Our target was SigM, an ECF RNA polymerase sigma factor from Mycobacteriales, and the binder was an antibody Fv. Every structure and every effect on binding here came from computation, and none was tested in the laboratory.

The target sequence, possibly just one domain of the protein: MTSFPRSDADLLTAHVGGDRDAFAELISRHHRRLYRLARATTRSAEDADDALQDALLAAHRGAPSFRNDAAVGSWLHRIVVNACLDRVRRTRPTEPASDEEFGSIGDCTGQVDTAIVVRRALMRLPIEQRAAVLAVDMQGYSVADAAALLGVAEGTIKSRCARARARLAVLLAP

The starting antibody: VH: QVQLLESGAELARPGASVKLSCKASGYPATRYRIQWVRQRPGQGLEWIGAINLSSGTARYSQKFKGKATLTADTSSSTASMQLSSLASEDSAVYYCARVRSGSNYWGQGTSVTVSS VL: DIQMTQSPSSLSASLGGKVTITCKANQDSFSFIAWYQHKPGKGPRLLIYYYWSLKSGISSRFSGSGSGRDYSFSISNLEPEDAATYYCLQSIFRIVTFGGGTKLEIK

Backbone model:
């Protein structure tokens, strides 16, 4: 081996500089978690696919505007979650969420039933609470980072997560 | 299990129209986007268009605008394709499919034969 | 207009061997490339999506890679069941474009 793997920031910089392989490599590292985020945020697999595609195209075209003052992963998360929220907010709340196969990308079959139950509970949360708990509890962001990512105060993230966790505890109780 | 059940084989004369159907089953079929694809004998796959079962919104390949008309019946989870002004080059196997990241489901195909 | 140029149009290979099929996009695909296997009398089967991701339940003998607008698909340790026609597919802006296909024969 003559070199170390490039960092996410190096890949994004290389992409801006015209390296046609860099963006694909960056996305290969993040695709599974971004897809899981989209599936947990949106109401159907078609909506998740559309939102993820729209987000990845936006990231590809918007990479020159990235200022390197945040982690690339959180920047990608923000673009994906915003694309998902835009679609969910345009969809009337009376449409039922789909329960179709969740987590088929990269997940083992032994996790499918648990994932379906958790997904159903997530779909019953108000969208702002769902976005907060997905950022903190699923993706592992600090409250401060989730607040920056979602464009709200830290206290708002804390209260949304608390309400989401309380609701999920009830919905997931045996 | 997700299934796409296509209508039966069609025999038509030149200039006629046929209507093919594709019933989606399995939960939650009403949210599917159904793709239509054809394969002429000895040729590759050609995308015709797609329709969203819940909204009825359709998109078409430029080649098939005016040839194909896609409709949806959300209550029965059925997509339909009408092929108009049939000619010998429309003889093909027609597939309906659900194609998306990480997952796909295809019908068995419907044979359409146009003969005088 | 979006086009996918797939090559070769046909291949012959021996059991246990390896083959590679390529597709070139005429526009940026943004990595939204999939690879399908199609056998007579059956619907196409998804093998690879997002140019490199192996579909769950598909053998690791299948692999995909990409560089720029050029995408590659490989089958290693060829088996008799691998005889089929293979297609690349691009799905972007909710429009689907297929490559011309590659017919693989196993000797």
């Amino acid at each position: 081996m003559t070199s170390f793997p490039r960092s996410d920031a190096d890949l994004l910089t290389a992409h801006v500089g015209g390296d046609r392989d860099a963006f694909a490599e960056l996305i290969s590292r993040h695709h599974r978690r971004l897809y899981r985020l989209a599936r947990a945020t949106t109401r159907s697999a078609e909506d998740a696919d559309d939102a993820l595609q729209d987000a990845l195209l936006a990231a590809h075209r918007g990479a020159p505007s990235f200022r390197n003052d945040a982690a690339v992963g959180s920047w990608l998360h923000r673009i994906v979650v915003n694309a998902c929220l835009d679609r969910v907010r345009r969809t009337r709340p009376t449409e039922p969420a789909s329960d179709e196969e969740f987590g088929s990308i990269g997940d083992c079959t032994g996790q499918v039933d648990t994932a379906i139950v958790v997904r159903r509970a997530l779909m019953r949360l108000p969208i702002e609470q769902r976005a907060a708990v997905l950022a903190v509890d699923m993706q592992g962001y600090s409250v401060a980072d989730a607040a920056a990512l979602l464009g709200v105060a830290e206290g708002t993230i804390k209260s949304r997560c608390a309400r989401a966790r309380a609701r999920l505890a009830v919905l997931l109780a045996p | 299990q997700v299934q796409l059940l296509e209508s039966g084989a069609e025999l038509a004369r030149p200039g006629a129209s046929v209507k093919l159907s594709c019933k989606a089953s399995g939960y939650p079929a009403t949210r599917y986007r159904i793709q239509w694809v054809r394969q002429r004998p000895g040729q590759g796959l050609e995308w015709i268009g797609a329709i969203n079962l819940s909204s009825g919104t359709a998109r078409y390949s430029q080649k098939f605008k005016g040839k194909a008309t896609l409709t949806a019946d959300t209550s029965s989870s059925t997509a339909s394709m009408q092929l108009s002004s049939l000619a010998s080059e429309d003889s093909a196997v027609y597939y309906c499919a659900r194609v998306r990241s990480g997952s796909n489901y295809w019908g068995q195909g419907t044979s359409v034969t146009v003969s005088s | 207009d979006i086009q996918m140029t797939q090559s070769p149009s046909s291949l012959s290979a021996s059991l246990g061997g390896k083959v590679t099929i390529t597709c070139k996009a005429n526009q940026d695909s943004f990595s939204f490339i999939a690879w399908y296997q199609h056998k007579p009398g059956k619907g196409p089967r998804l093998l690879i999506y997002y140019y490199w991701s192996l579909k769950s339940g598909i053998s690791s003998r299948f692999s995909g890679s990409g560089s720029g607008r050029d995408y590659s698909f490989s089958i290693s340790n060829l088996e008799p069941e691998d005889a089929a026609t293979y297609y690349c597919l691009q799905s972007i802006f909710r429009i689907v474009t297929f490559g011309g296909g590659t017919k693989l024969e196993i000797k």

The site was mostly helical, with loops around its edges. One stretch offered F23, A24, I27, H31 and Y35. Another carried the acidic E46, D49, D50 and D54, alongside Q53, L56 and L57. Numbering runs sequentially along each chain. I'll label antibody residues heavy or light, so any unlabelled residue is the target's.

We began in CDR-L3, with R to D at light position 94. Predicted affinity fell sharply. The arginine had formed salt bridges with D50 and D54, despite lying near R87, and with aspartate no reliable pose emerged. A negative charge facing those carboxylates was presumably repelled.

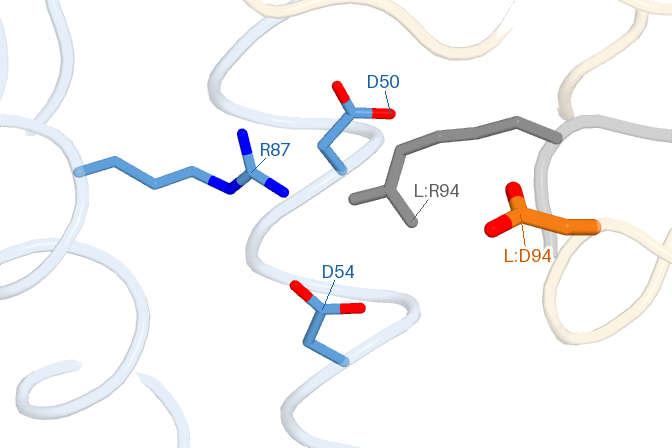
R to D at light position 94 near D50, D54 and R87, with the old side chain gray, the new one orange and target residues blue. Each close-up shows one of several predicted models, with close polar atoms joined by dashes; the text counts only contacts that most of the models share.

The next design combined S to D at heavy position 101, in CDR-H3, with D to Y at light position 28, in CDR-L1. It was predicted to bind far less well than the running best, still our starting antibody. The serine's backbone had hydrogen-bonded to D49, while light D28 only grazed H60. The variant could not be placed with confidence. An acid beside D49 was a plausible cause, but the pair left the blame unassigned.

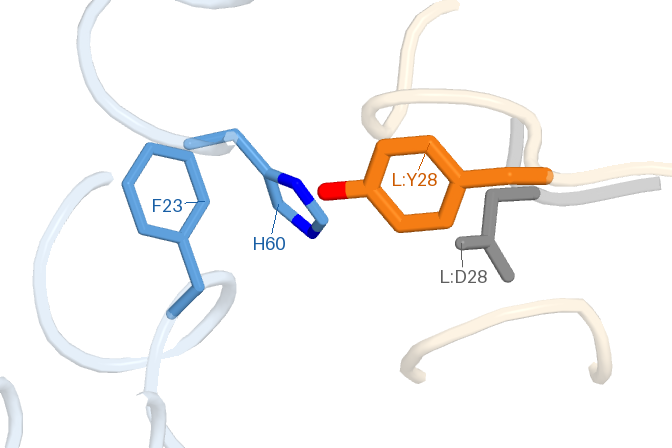
D to Y at light position 28, overlaid on the earlier pose, with F23 and H60.

With R to S at light position 94, expected affinity sank below the running best. Serine made no lasting contact where arginine had reached D50 and D54. So even without an added negative charge, losing those salt bridges seemed costly.

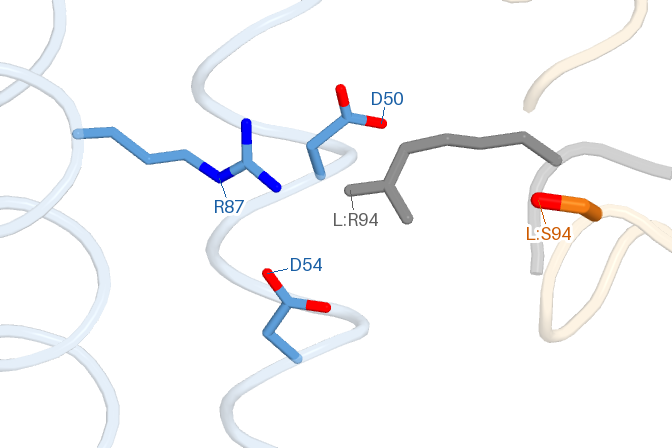
R to S at light position 94, with D50, D54 and R87.

Then came F to K at light position 32, in CDR-L1, and predicted binding went down. The ring had rested against Q53, L56 and L57. Lysine instead formed a salt bridge with D49, while heavy P28 lost its contact with S98 and heavy R31 traded packing on S44 for E95. The new charge pair apparently did not pay for the rearrangement.

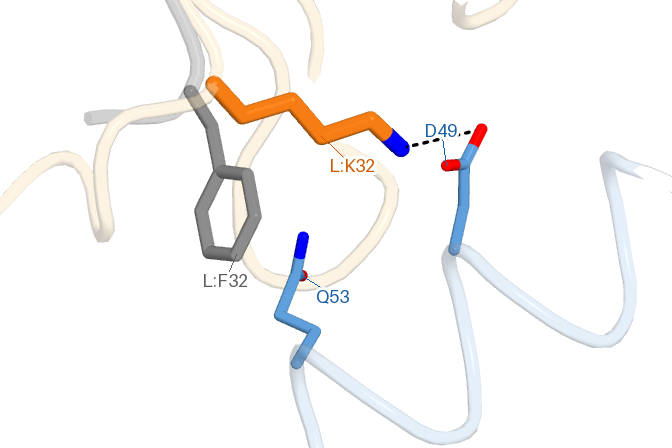
F to K at light position 32, with the old binder overlaid on the new pose beside D49 and Q53.

D to S at light position 28 was a predicted loss for binding. Where aspartate had only brushed H60, serine hydrogen-bonded to D21, and heavy P28 again left S98. These small changes did not clearly explain the result.

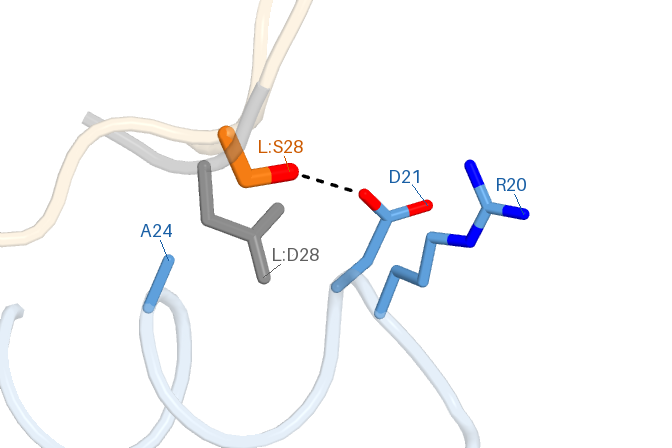
D to S at light position 28, with the old binder overlaid on the new pose beside R20, D21 and A24.

After F to K at light position 32 together with R to N at light position 94, computed affinity was greatly reduced. The side chains that had packed on the leucines and paired with D50 and D54 were both gone, and no dependable pose remained. Their separate shares were unknown, since asparagine was never tried alone.

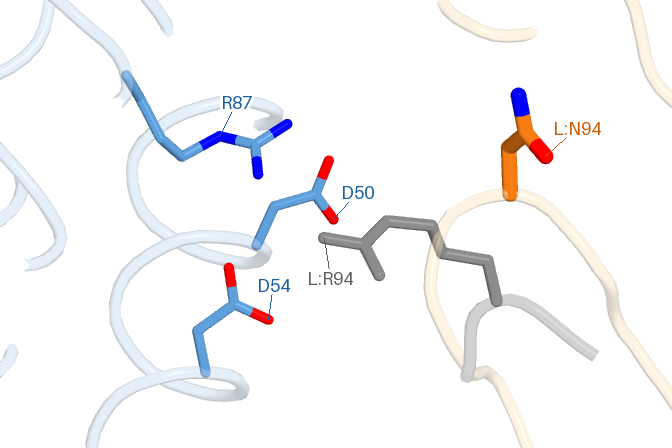
R to N at light position 94, with D50, D54 and R87.

The binder bearing S to T at heavy position 101 was predicted to perform like the running best. Threonine kept the backbone hydrogen bond to D49, added another from its side chain and touched I105. The extra contacts brought no evident benefit, and serine stayed.

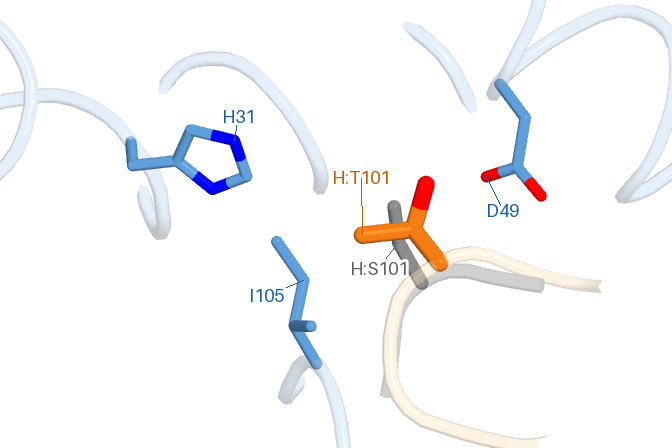
S to T at heavy position 101, with H31, D49 and I105.

With F to Q at light position 32, expected affinity stayed level. Glutamine gave up the packing on Q53, L56 and L57 and hydrogen-bonded to H31. The ring was therefore replaceable, which suggested that lysine's trouble had come from its charge or placement.

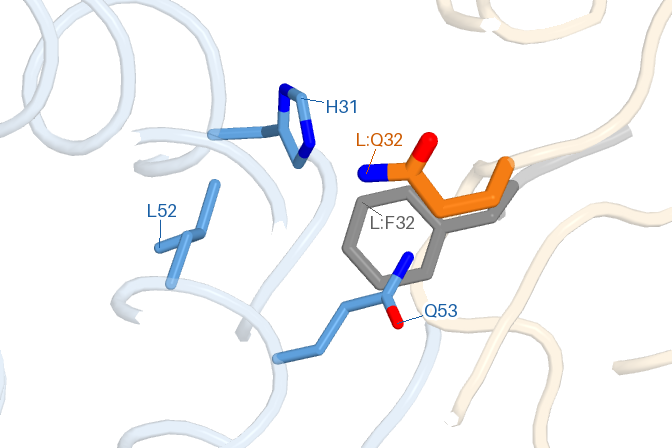
F to Q at light position 32, with the old binder overlaid on the new pose beside H31, L52 and Q53.

Next we had two heavy substitutions, Y to F at position 32, in CDR-H1, and S to H at position 101. Predicted binding went up, and this became the running best. Histidine kept the backbone bond to D49, hydrogen-bonded to H31, and packed against H31 and Y35, as a polar aromatic ring can. Heavy position 32 had skimmed E46 and E100, and now skimmed only E46. The pose shifted, and light F93 settled against Q53. Histidine offered the more visible explanation, but neither substitution was tested alone.

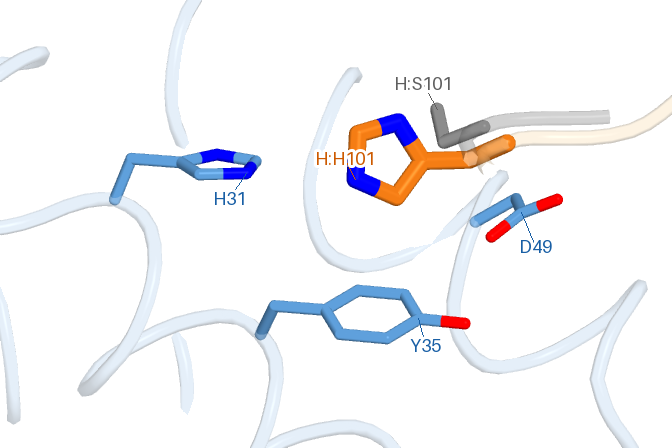
S to H at heavy position 101, with H31, Y35 and D49.

W to D at light position 52, in CDR-L2, was a predicted gain, and it too was carried forward. The tryptophan had lain against S28 at the start, but by now had no stable contact, and neither did the aspartate. The contacts left this gain unexplained.

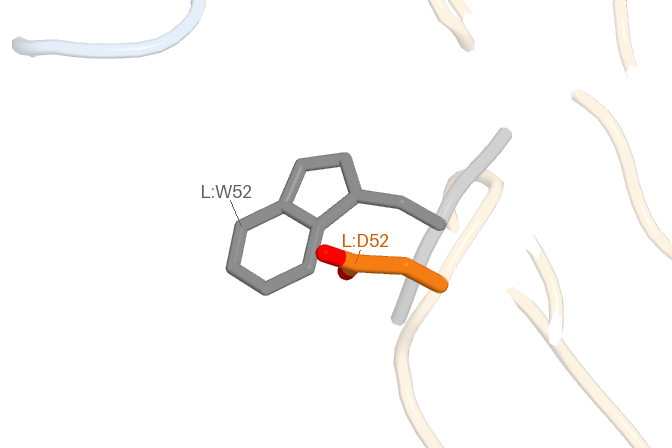
W to D at light position 52, with no target residue close enough to draw.

After Y to G at heavy position 27, in CDR-H1, computed affinity was reduced. Tyrosine had packed on S98 and D99, and glycine held on to nothing. The pose moved, bringing light D52 into a salt bridge with R32 but taking light F30 off L57. Lost packing and a more flexible loop could both have contributed.

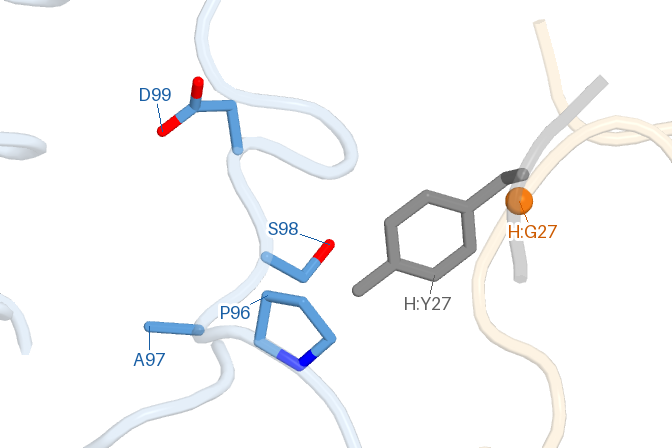
Y to G at heavy position 27, with P96, A97, S98 and D99.

The binder bearing R to P at heavy position 100 and F to L at light position 93 was predicted to match the running best, and was not kept. Arginine had bonded to Y35, packed on A45 and paired with D49, whereas proline hardly reached D49. Leucine kept the backbone bond to Q53 but lost the ring's packing on Q53 and L57. Relief of the arginine's repulsion from R39, or a bridge from light D52 to R32 in the shifted pose, may have compensated.

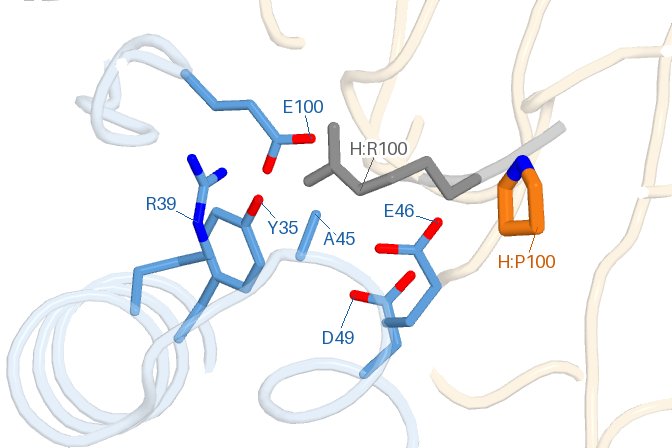
R to P at heavy position 100, with target residues including Y35, R39, A45 and D49.

With R to H at light position 94, expected affinity sank far below the running best. Histidine hydrogen-bonded to D54 and engaged Q53, but the salt bridges vanished, and the pose shifted, weakening the packing of light F30 and light F32. Shorter and mostly neutral, histidine probably could not stand in for arginine's reach and charge.

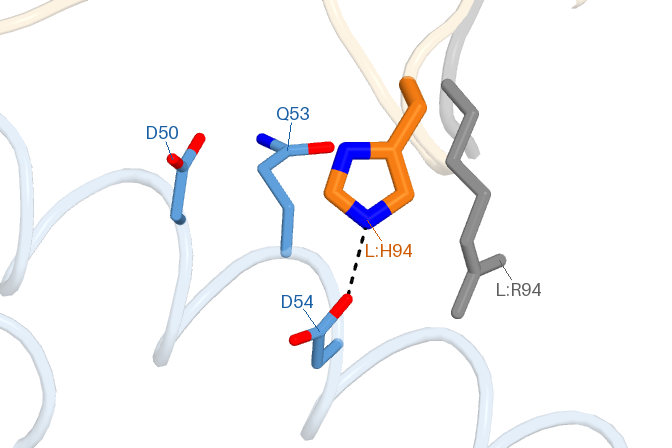
R to H at light position 94, with the old binder overlaid on the new pose beside D50, Q53 and D54.

For I to V at light position 92, in CDR-L3, predicted binding stayed put. Both branched side chains rested on Q53, so the extra carbon seemed to matter little. Isoleucine was retained.

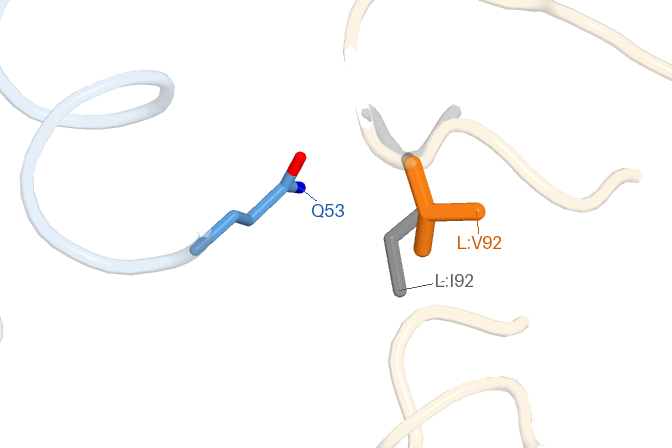
I to V at light position 92, with Q53.

R to L at heavy position 98, in CDR-H3, was a large predicted loss. Arginine had bridged E46 and E100, while leucine found no lasting partner. The pose shifted, and heavy R31 and heavy R100 slipped off S44 and A45, respectively. That charge pairing had probably steadied this side of the interface.

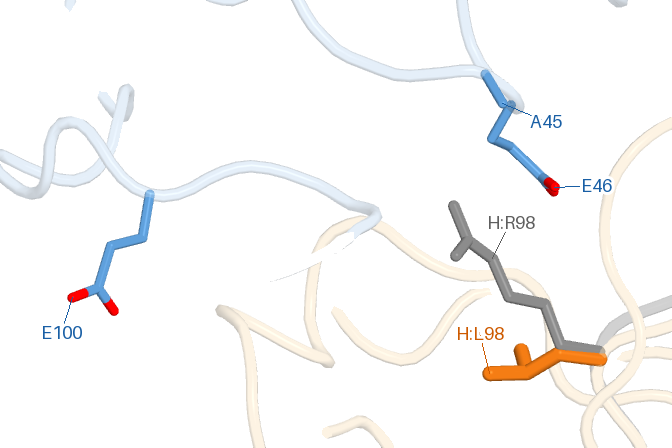
R to L at heavy position 98, with A45, E46 and E100.

After R to N at heavy position 31, in CDR-H1, computed affinity was essentially unchanged. Arginine had packed on S44, close to the like-charged R43. Asparagine hydrogen-bonded to D47 and D50, but in the altered pose heavy R33 lost its hold on E46. The gains and losses seemed to cancel, and arginine stayed.

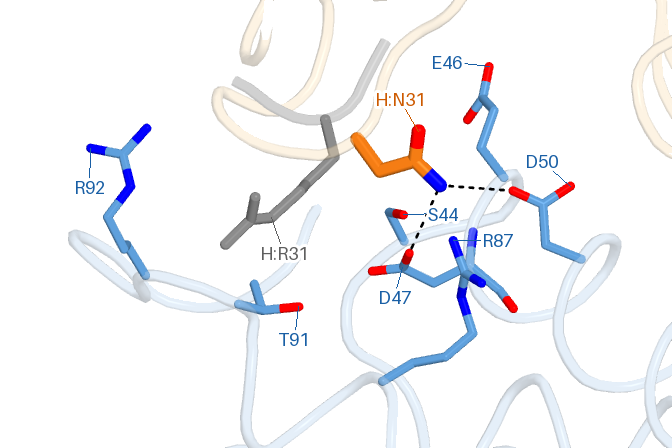
R to N at heavy position 31, with target residues including S44, E46, D47 and D50.

The binder bearing S to Y at light position 31, in CDR-L1, was predicted to outperform the running best, and replaced it. Serine had made no consistent contact, but tyrosine packed against S28 and H31. As the pose adjusted, light F30 gained I27 and light F32 gained D49, although heavy R31 left S44. The larger ring plausibly covered helical surface that serine could not reach.

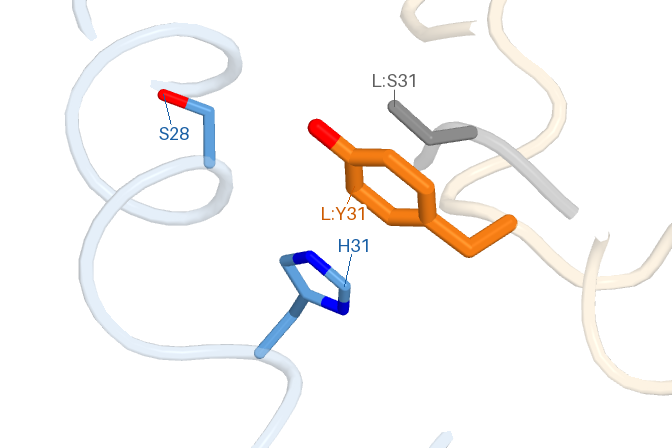
S to Y at light position 31, with S28 and H31.

That design was the best overall, carrying heavy F32 and H101 with light Y31 and D52. It was predicted to bind far better than the start, and its interface was modelled with confidence.

Its sequence: VH: QVQLLESGAELARPGASVKLSCKASGYPATRFRIQWVRQRPGQGLEWIGAINLSSGTARYSQKFKGKATLTADTSSSTASMQLSSLASEDSAVYYCARVRHGSNYWGQGTSVTVSS VL: DIQMTQSPSSLSASLGGKVTITCKANQDSFYFIAWYQHKPGKGPRLLIYYYDSLKSGISSRFSGSGSGRDYSFSISNLEPEDAATYYCLQSIFRIVTFGGGTKLEIK

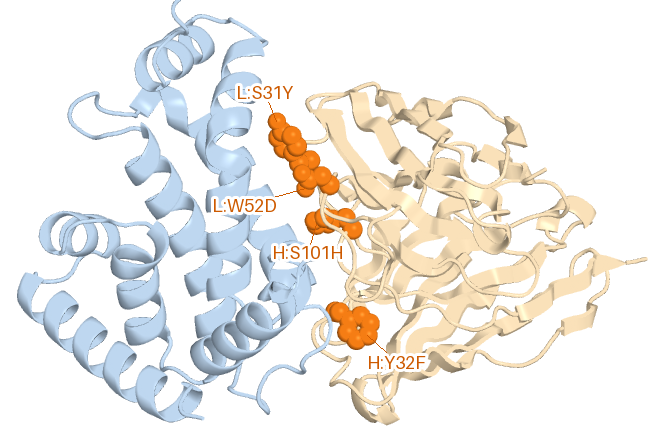
The whole final complex, with the target pale blue, the binder pale orange and side chains that differ from the start as orange spheres.

So what did this target want? Above all, the predictions favored arginines facing its acidic helix: light R94 against D50 and D54, and heavy R98 against E46. Heavy R33 and R100 also formed salt bridges there, though the former was never varied and the latter proved replaceable in a paired substitution.

They also favored rings along the neighboring helix, with light Y31 on S28 and H31, and light F30, never varied, on F23, A24 and I27. Histidine at heavy position 101 was favored together with phenylalanine at heavy position 32, and ended up against D49. Aspartate was preferred at light position 52, where it finally paired with R32. Around Q53, CDR-L3 supplied backbone hydrogen bonds and packing, and tolerated modest hydrophobic swaps.

The predictions argued against giving up either key arginine, placing an acid beside the target's acids, or putting glycine at heavy position 27, serine at light position 28 or lysine at light position 32. A new hydrogen bond or salt bridge was not, by itself, enough to improve predicted binding.